Sequence changes in a minibinder against a Glomeromycetes SET domain-containing protein

A tyrosine set between aspartates in a loop distinguishes this site on a SET domain-containing protein from Glomeromycetes. The site also includes a strand bearing basic and hydrophobic side chains. All structures and outcomes described here come from computational prediction rather than measurement.

Target sequence: MAEKIEENRKFIIEDISNGLERFPVSLIYDEIKEFEELRNIFYKYVNNCVTLPGKTSDSYYDGCNCKDDCESEDCGCKSTHGFFYISRGLNPAFLQSTSILPNISVYECNSNCSCSSVKCPNRLTQHGVSLPLQIFKSNSGCGWGVRSHTRKIRKGEFVCEYAGEIIKTDEAKRRWITAKEKNEDNYILCLKEHVKDRILRTNIDPTHIGNVGRFINHSCDSNLQIFLTRINSLIPTAALFAKRDIEINEELSFDYAGGMNDNNDNIQEININAERKKCLCGSQYCKKFLPFDQSL

Starting binder, 74 residues: MAVLDVRSSLDPNDSTGDDGQFIEIFVDEGFDQNNEELFQEIISALLEGDDKVYYINIYFVLDGKEKLVARWEK

Predicted structure:
Amino acid sequence: MAEKIEENRKFIIEDISNGLERFPVSLIYDEIKEFEELRNIFYKYVNNCVTLPGKTSDSYYDGCNCKDDCESEDCGCKSTHGFFYISRGLNPAFLQSTSILPNISVYECNSNCSCSSVKCPNRLTQHGVSLPLQIFKSNSGCGWGVRSHTRKIRKGEFVCEYAGEIIKTDEAKRRWITAKEKNEDNYILCLKEHVKDRILRTNIDPTHIGNVGRFINHSCDSNLQIFLTRINSLIPTAALFAKRDIEINEELSFDYAGGMNDNNDNIQEININAERKKCLCGSQYCKKFLPFDQSL
Amino acid sequence: MAVLDVRSSLDPNDSTGDDGQFIEIFVDEGFDQNNEELFQEIISALLEGDDKVYYINIYFVLDGKEKLVARWEK
Repeated sequence: MAEKIEENRKFIIEDISNGLERFPVSLIYDEIKEFEELRNIFYKYVNNCVTLPGKTSDSYYDGCNCKDDCESEDCGCKSTHGFFYISRGLNPAFLQSTSILPNISVYECNSNCSCSSVKCPNRLTQHGVSLPLQIFKSNSGCGWGVRSHTRKIRKGEFVCEYAGEIIKTDEAKRRWITAKEKNEDNYILCLKEHVKDRILRTNIDPTHIGNVGRFINHSCDSNLQIFLTRINSLIPTAALFAKRDIEINEELSFDYAGGMNDNNDNIQEININAERKKCLCGSQYCKKFLPFDQSL
Repeated sequence: MAVLDVRSSLDPNDSTGDDGQFIEIFVDEGFDQNNEELFQEIISALLEGDDKVYYINIYFVLDGKEKLVARWEK
């Protein structure tokens, strides 16, 4: 019986972050034109959000004075803001239940802290991508996707940030209109933080300048969820955590209209406005259409 | 749509906050721009446990026009 050989010519870029991430972010593709088209749109990798002009380097928050790398409960940051991480050897896990999470965001130790940037257990999302990731052509939608090609991801693990340009709402509206006129996808993530009777808004645009998070697709039954952390900046980090165990080569996804919704006044909402495009996630819980948010 | 544009600066030489960071808060177009209690609550929240901020300016923004409605300085 003759064995069929399928020709799978693949091109691999070992690290599209060019060393900015502590783990490589590889890109695998079949055709050179796919990569060229990508580079015409996405031309700068950043490992965290950028603001223009980006002058602030100091933390907006007081630091702790810990000498024990924040192991004790006497840590100023932990006592002021709480402590929500569990260290599990190789990869810290998020605390056991989202019902215990803080109402707005998790505060990490910052550049004003005296603790070790490497050893401190209250420094997680600030380190960037937490495992090797691979960008690939997704089977489900003709677009790019992200997976872990090296190991499983445990429930509660931090994976990566959704990073890009921080822009004001009027600029986000202009960019959305421009993308719509060109029949291009919208990548702008709008965060709404409901704090008591107020709504704080942050817009993150990774279209041209962003990180691996830009390539993560929507699912109505997603395996990642965004939680907000704050480190040096008033602007939160949109940090993607695993909602469940994720197998090797399982495509990563988050709900573009997801958020933490509980029965109190503090609700985090996220939205990438995909306006009436058909959802191709294939989930049995599929809502048939990608998220649409009329607030823009 | 109307927005409170909250600009803050850690730089003592950036009194307007134009080169600092910003936070946007949704409000109605008929929002009471004299709501000093709300502005003090916003300022107090930004200063909670942190004395590194030099300036906080709050602008009411509607239709591309902005008006300074509150200011705090160290």

Step 1 puts glutamate in place of Asp19, in a binder loop, and arginine in place of Phe22, in the second strand. The starting design has no reliable placement on the target, so neither has assignable contacts. The predicted outcome is a loss of affinity. The variant is also unplaced, leaving the loss unexplained, and the start is retained.

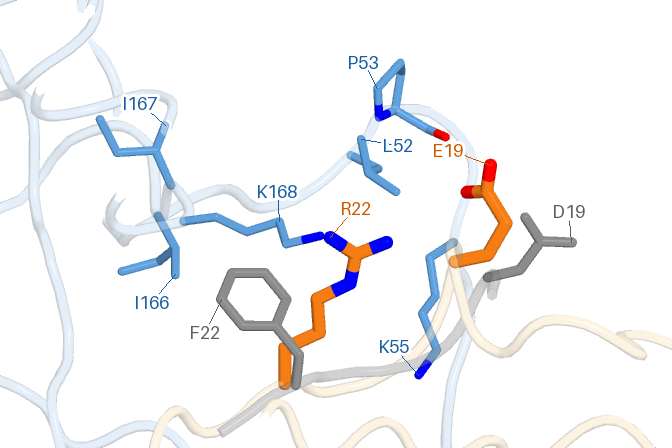
Glutamate in place of Asp19 and arginine in place of Phe22, with old side chains gray, new ones orange and target residues, including Lys55, Ile166 and Lys168, blue. Dashes in these pictures mark polar contacts in a single prediction; the discussion ignores those that don't recur across predictions.

Step 2 puts isoleucine in place of Glu24 and leucine in place of Ile25, second-strand residues with no assignable partners. There is reason to expect weaker binding. The binding mode remains too uncertain to suggest why, and both changes are dropped.

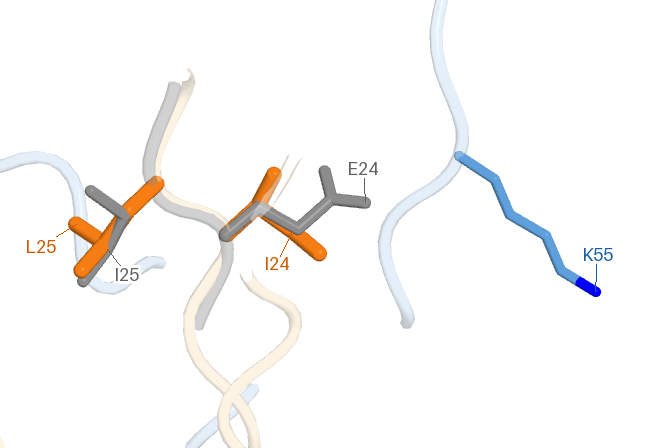
Isoleucine in place of Glu24 and leucine in place of Ile25, with target Lys55 and the old binder overlaid on the new pose.

Step 3 puts glutamate in place of Phe26, on the same strand and likewise without assignable partners. The computed consequence is greatly strengthened binding. Binder Glu26 forms salt bridges with target Lys192 and Arg201, lies against target Ile199 and Arg201, and makes a main-chain hydrogen bond with that isoleucine. Exchanging a bulky ring for an acid in these basic surroundings probably lets the two strands pair. This becomes the best design so far.

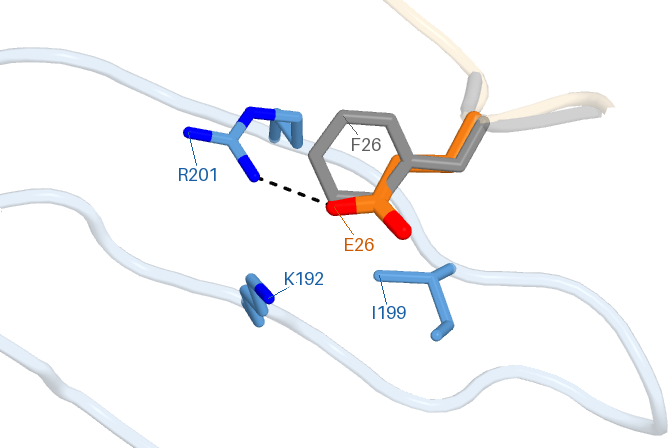
Glutamate in place of Phe26, with target Lys192, Ile199 and Arg201.

Step 4 puts asparagine in place of Val3 and histidine in place of Gly64. The first-strand valine grazes target Thr169 and Arg201, while the loop glycine's backbone hydrogen-bonds to target Asp170. Predicted binding regresses from the best design so far. The asparagine has no lasting contact, the histidine rests on target Asp170 and hydrogen-bonds to target Arg174, and binder Leu38 leaves target Arg198. The loop may need glycine's flexibility, but either change could be responsible, and neither is kept.

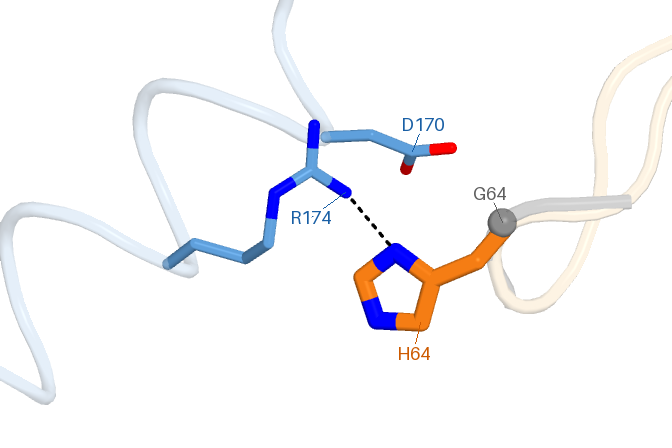
Histidine in place of Gly64, with target Asp170 and Arg174.

Step 5 puts lysine in place of Glu26, the salt-bridge partner of target Lys192 and Arg201. In silico, affinity declines sharply relative to the best design so far. The variant has no dependable binding mode, plausibly because those basic residues repel the lysine. Glutamate stays.

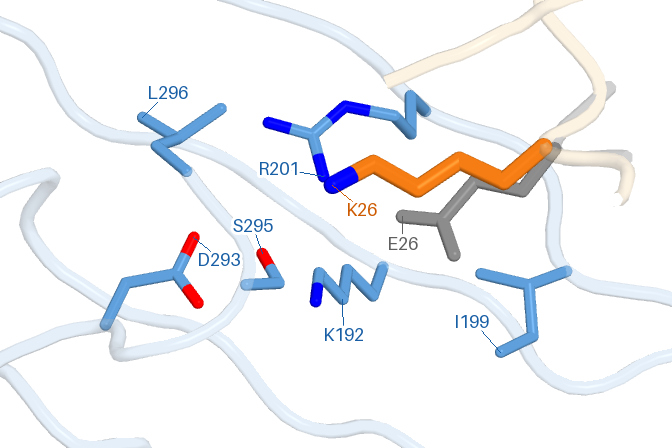
Lysine in place of Glu26, overlaid on the earlier design's pose, with target Lys192, Ile199 and Arg201.

Step 6 puts serine in place of Asp50 and threonine in place of Lys52, both in a binder loop. The aspartate sits near the similarly charged target Asp62, and the lysine brushes target Ser59 and Asn112. The predicted outcome is a gain of affinity. The serine rests against target Tyr60 and hydrogen-bonds to its backbone, whereas the threonine makes only glancing contacts. The backbones of binder Gly49 and Asp51 now hydrogen-bond to target Asp62. Relief of repulsion may let the loop settle, although the changes are not tested separately. Both are carried forward.

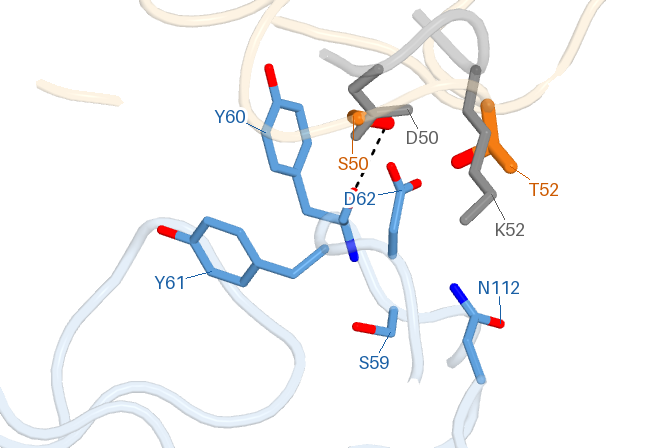
Serine in place of Asp50 and threonine in place of Lys52, with target Ser59, Tyr60 and Asp62.

Step 7 puts histidine in place of Leu10 and tyrosine in place of Glu26. The loop leucine lies against target Asp58 and Tyr60, and the glutamate engages target Ile199 and Arg201. The pair is expected to weaken binding. The histidine still meets target Tyr60 and hydrogen-bonds to its backbone, while the new tyrosine keeps the strand pairing but loses target Arg201. Either the polar loop residue or the aromatic strand residue could be the liability, and both are discarded.

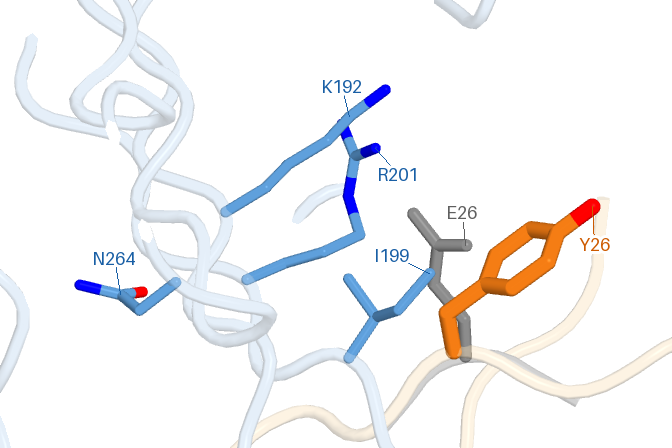
Tyrosine in place of Glu26, with target Lys192, Ile199 and Arg201.

Step 8 puts asparagine in place of Leu10, the neighbor of target Asp58 and Tyr60. The modelled consequence is weakened binding. The asparagine trades that packing for a hydrogen bond to the backbone of target Ser59. Binder Gly49 also loses its bond to target Asp62, though binder Leu46 regains contact with target Leu234. Nonpolar packing seems worth more here than a polar bond, and leucine stays.

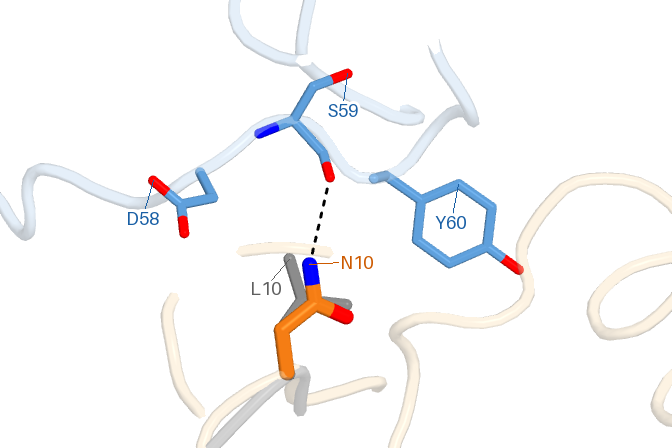
Asparagine in place of Leu10, with target Asp58, Ser59 and Tyr60.

Step 9 puts glutamate in place of Ala45 and threonine in place of Asp51. The alanine, in the binder's helix, has no regular partner, while the loop aspartate bonds through its backbone to target Asp62 despite their shared charge. Predicted binding improves on the best design so far. The glutamate forms salt bridges with target Lys196 and Arg198, and the threonine keeps the backbone bond and adds another hydrogen bond to target Asp62. Better charge matching at either position could explain the gain, and both changes are kept.

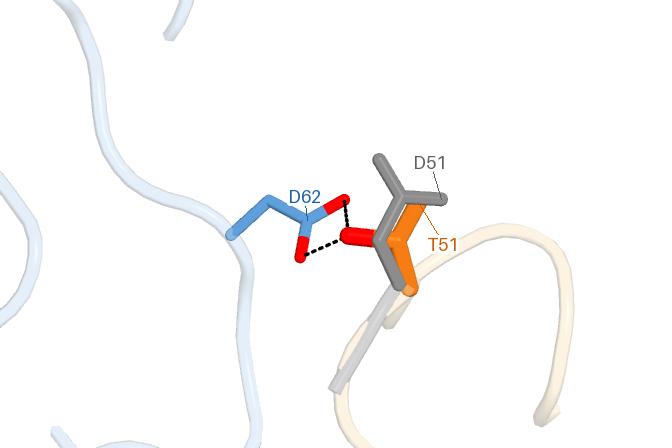
Threonine in place of Asp51, with target Asp62.

Step 10 puts serine in place of Glu26, which contacts target Lys192, Ile199 and Arg201. In silico, affinity is on par with the best design so far. Serine retains only the main-chain bond to target Ile199, so the salt bridges appear dispensable in this background. Avoiding a bulky ring or positive charge may matter more here than supplying an acid. The change is not adopted.

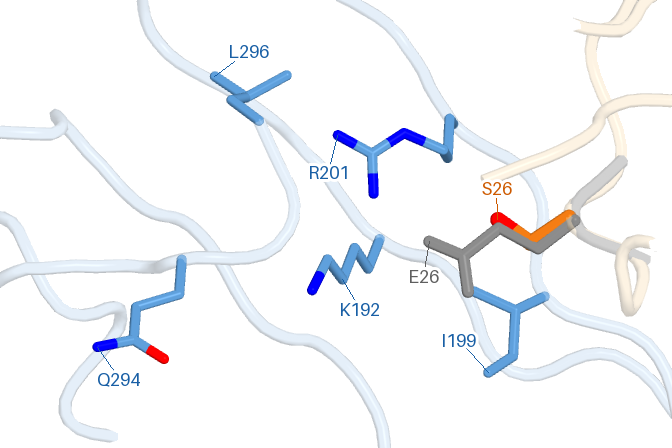
Serine in place of Glu26, with target Lys192, Ile199 and Arg201.

Step 11 puts phenylalanine in place of Leu46, a helix residue that rests against target Tyr60 and Leu234. The predicted outcome is essentially unchanged affinity. Phenylalanine stops packing against the tyrosine but preserves a backbone hydrogen bond to it and the contact with target Leu234. New bonds from binder Thr52 to the backbone of target Ser59 and Tyr60 may compensate. Leucine is retained.

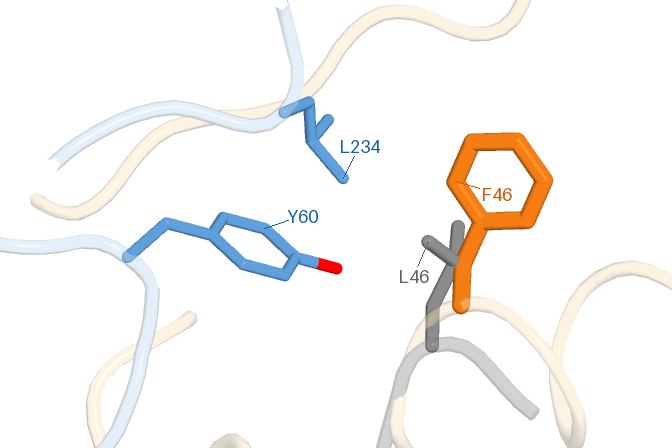
Phenylalanine in place of Leu46, with target Tyr60 and Leu234.

Step 12 puts isoleucine in place of Phe22 and leucine in place of Glu24. The phenylalanine nestles against target Ile166, Lys168 and Ile235. The glutamate lies along target Lys168, hydrogen-bonds to target Thr169 and pairs with the backbone of target Arg201. There is reason to expect much weaker binding. The variant cannot be placed reliably, perhaps because it lacks the ring's broad surface, the glutamate's hydrogen bonds or both. Neither change is kept.

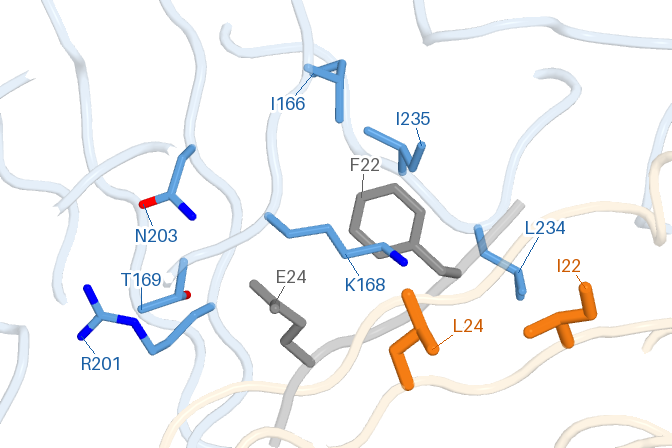
Isoleucine in place of Phe22 and leucine in place of Glu24, overlaid on the earlier design's pose, with target Ile166, Lys168, Thr169, Arg201 and Ile235.

Step 13 puts glutamate in place of Pro12, a loop residue without a stable partner, and serine in place of Thr51, which bonds to and rests on target Asp62. The computed consequence is preserved binding. The glutamate finds no partner either, and serine keeps both hydrogen bonds, suggesting that threonine's methyl group adds little. The best design so far stands.

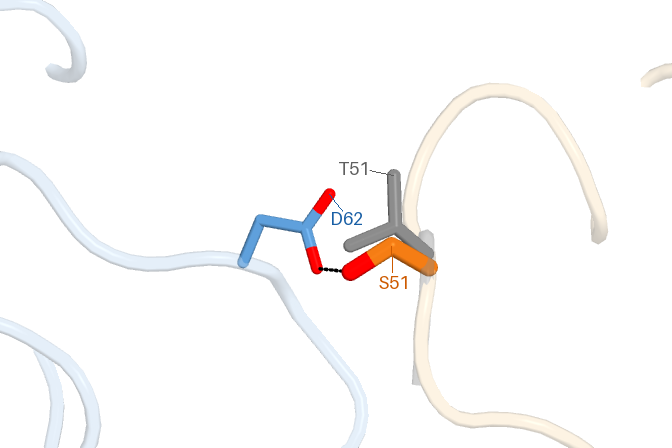
Serine in place of Thr51 of the binder, with target Asp62.

Step 14 puts histidine in place of Gln21, a loop residue that hydrogen-bonds to target Ser233 and the backbone of target Leu234. Predicted binding is about level with the best design so far. Histidine leans on target Thr56 and Tyr60 instead, which may offset the lost bonds. Glutamine stays.

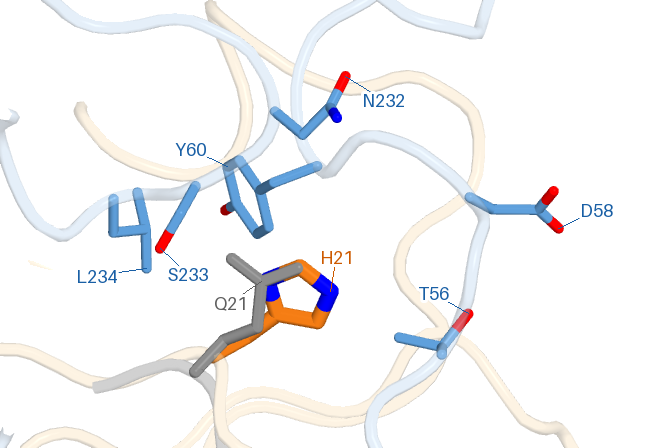
Histidine in place of Gln21, with target Thr56, Tyr60, Ser233 and Leu234.

Step 15 puts serine in place of Glu24 and arginine in place of Ile56. The glutamate engages target Lys168, Thr169 and Arg201, and the third-strand isoleucine skims target Tyr60. In silico, affinity falls far below that of the best design so far. Serine keeps only the main-chain bond to target Arg201, the new arginine has no persistent contact, and binder Asp5, Phe22 and Leu46 each lose an interaction. Serine may be too short to reach target Thr169, but the arginine could also disturb the binder's fold. Both changes are dropped.

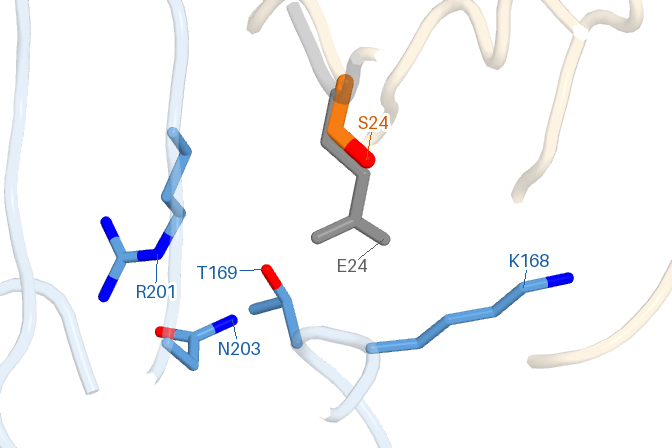
Serine in place of Glu24, with target Lys168, Thr169 and Arg201.

The best design overall comes from step 9 and carries Glu26, Glu45, Ser50, Thr51 and Thr52. It is predicted to bind far better than the start, with a confidently modelled interface.

Final binder sequence: MAVLDVRSSLDPNDSTGDDGQFIEIEVDEGFDQNNEELFQEIISELLEGSTTVYYINIYFVLDGKEKLVARWEK

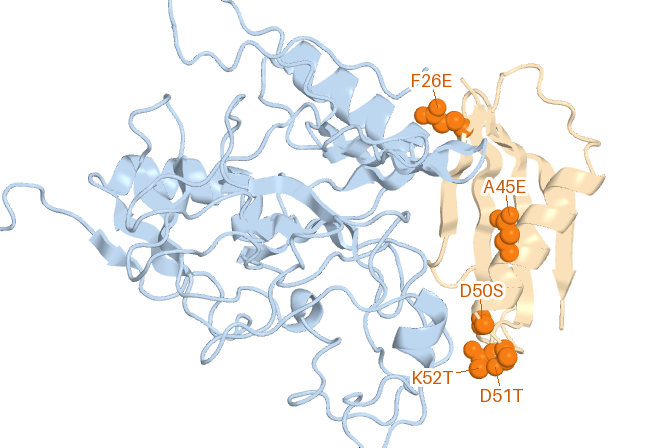
The whole final complex, with the target pale blue, the binder pale orange and side chains that differ from the start as orange spheres.

The predictions favor a binder strand whose positions 24 and 26 pair with the backbone of target Arg201 and Ile199. Binder position 26 suits glutamate or serine, but not phenylalanine or lysine. Binder Phe22 and Glu24 are best retained for packing and hydrogen bonding around target Lys168 and Thr169, although the evidence comes only from paired changes.

Along the target loop bearing Tyr60 and Asp62, the predictions favor nonpolar leucine at binder position 10 and accept leucine or phenylalanine at 46. Again on the evidence of paired changes, they favor small hydroxyl side chains at binder positions 50 to 52 and glutamate at 45, facing target Lys196 and Arg198. The main things to avoid are acids beside target Asp62 and positive charge beside target Lys192 and Arg201.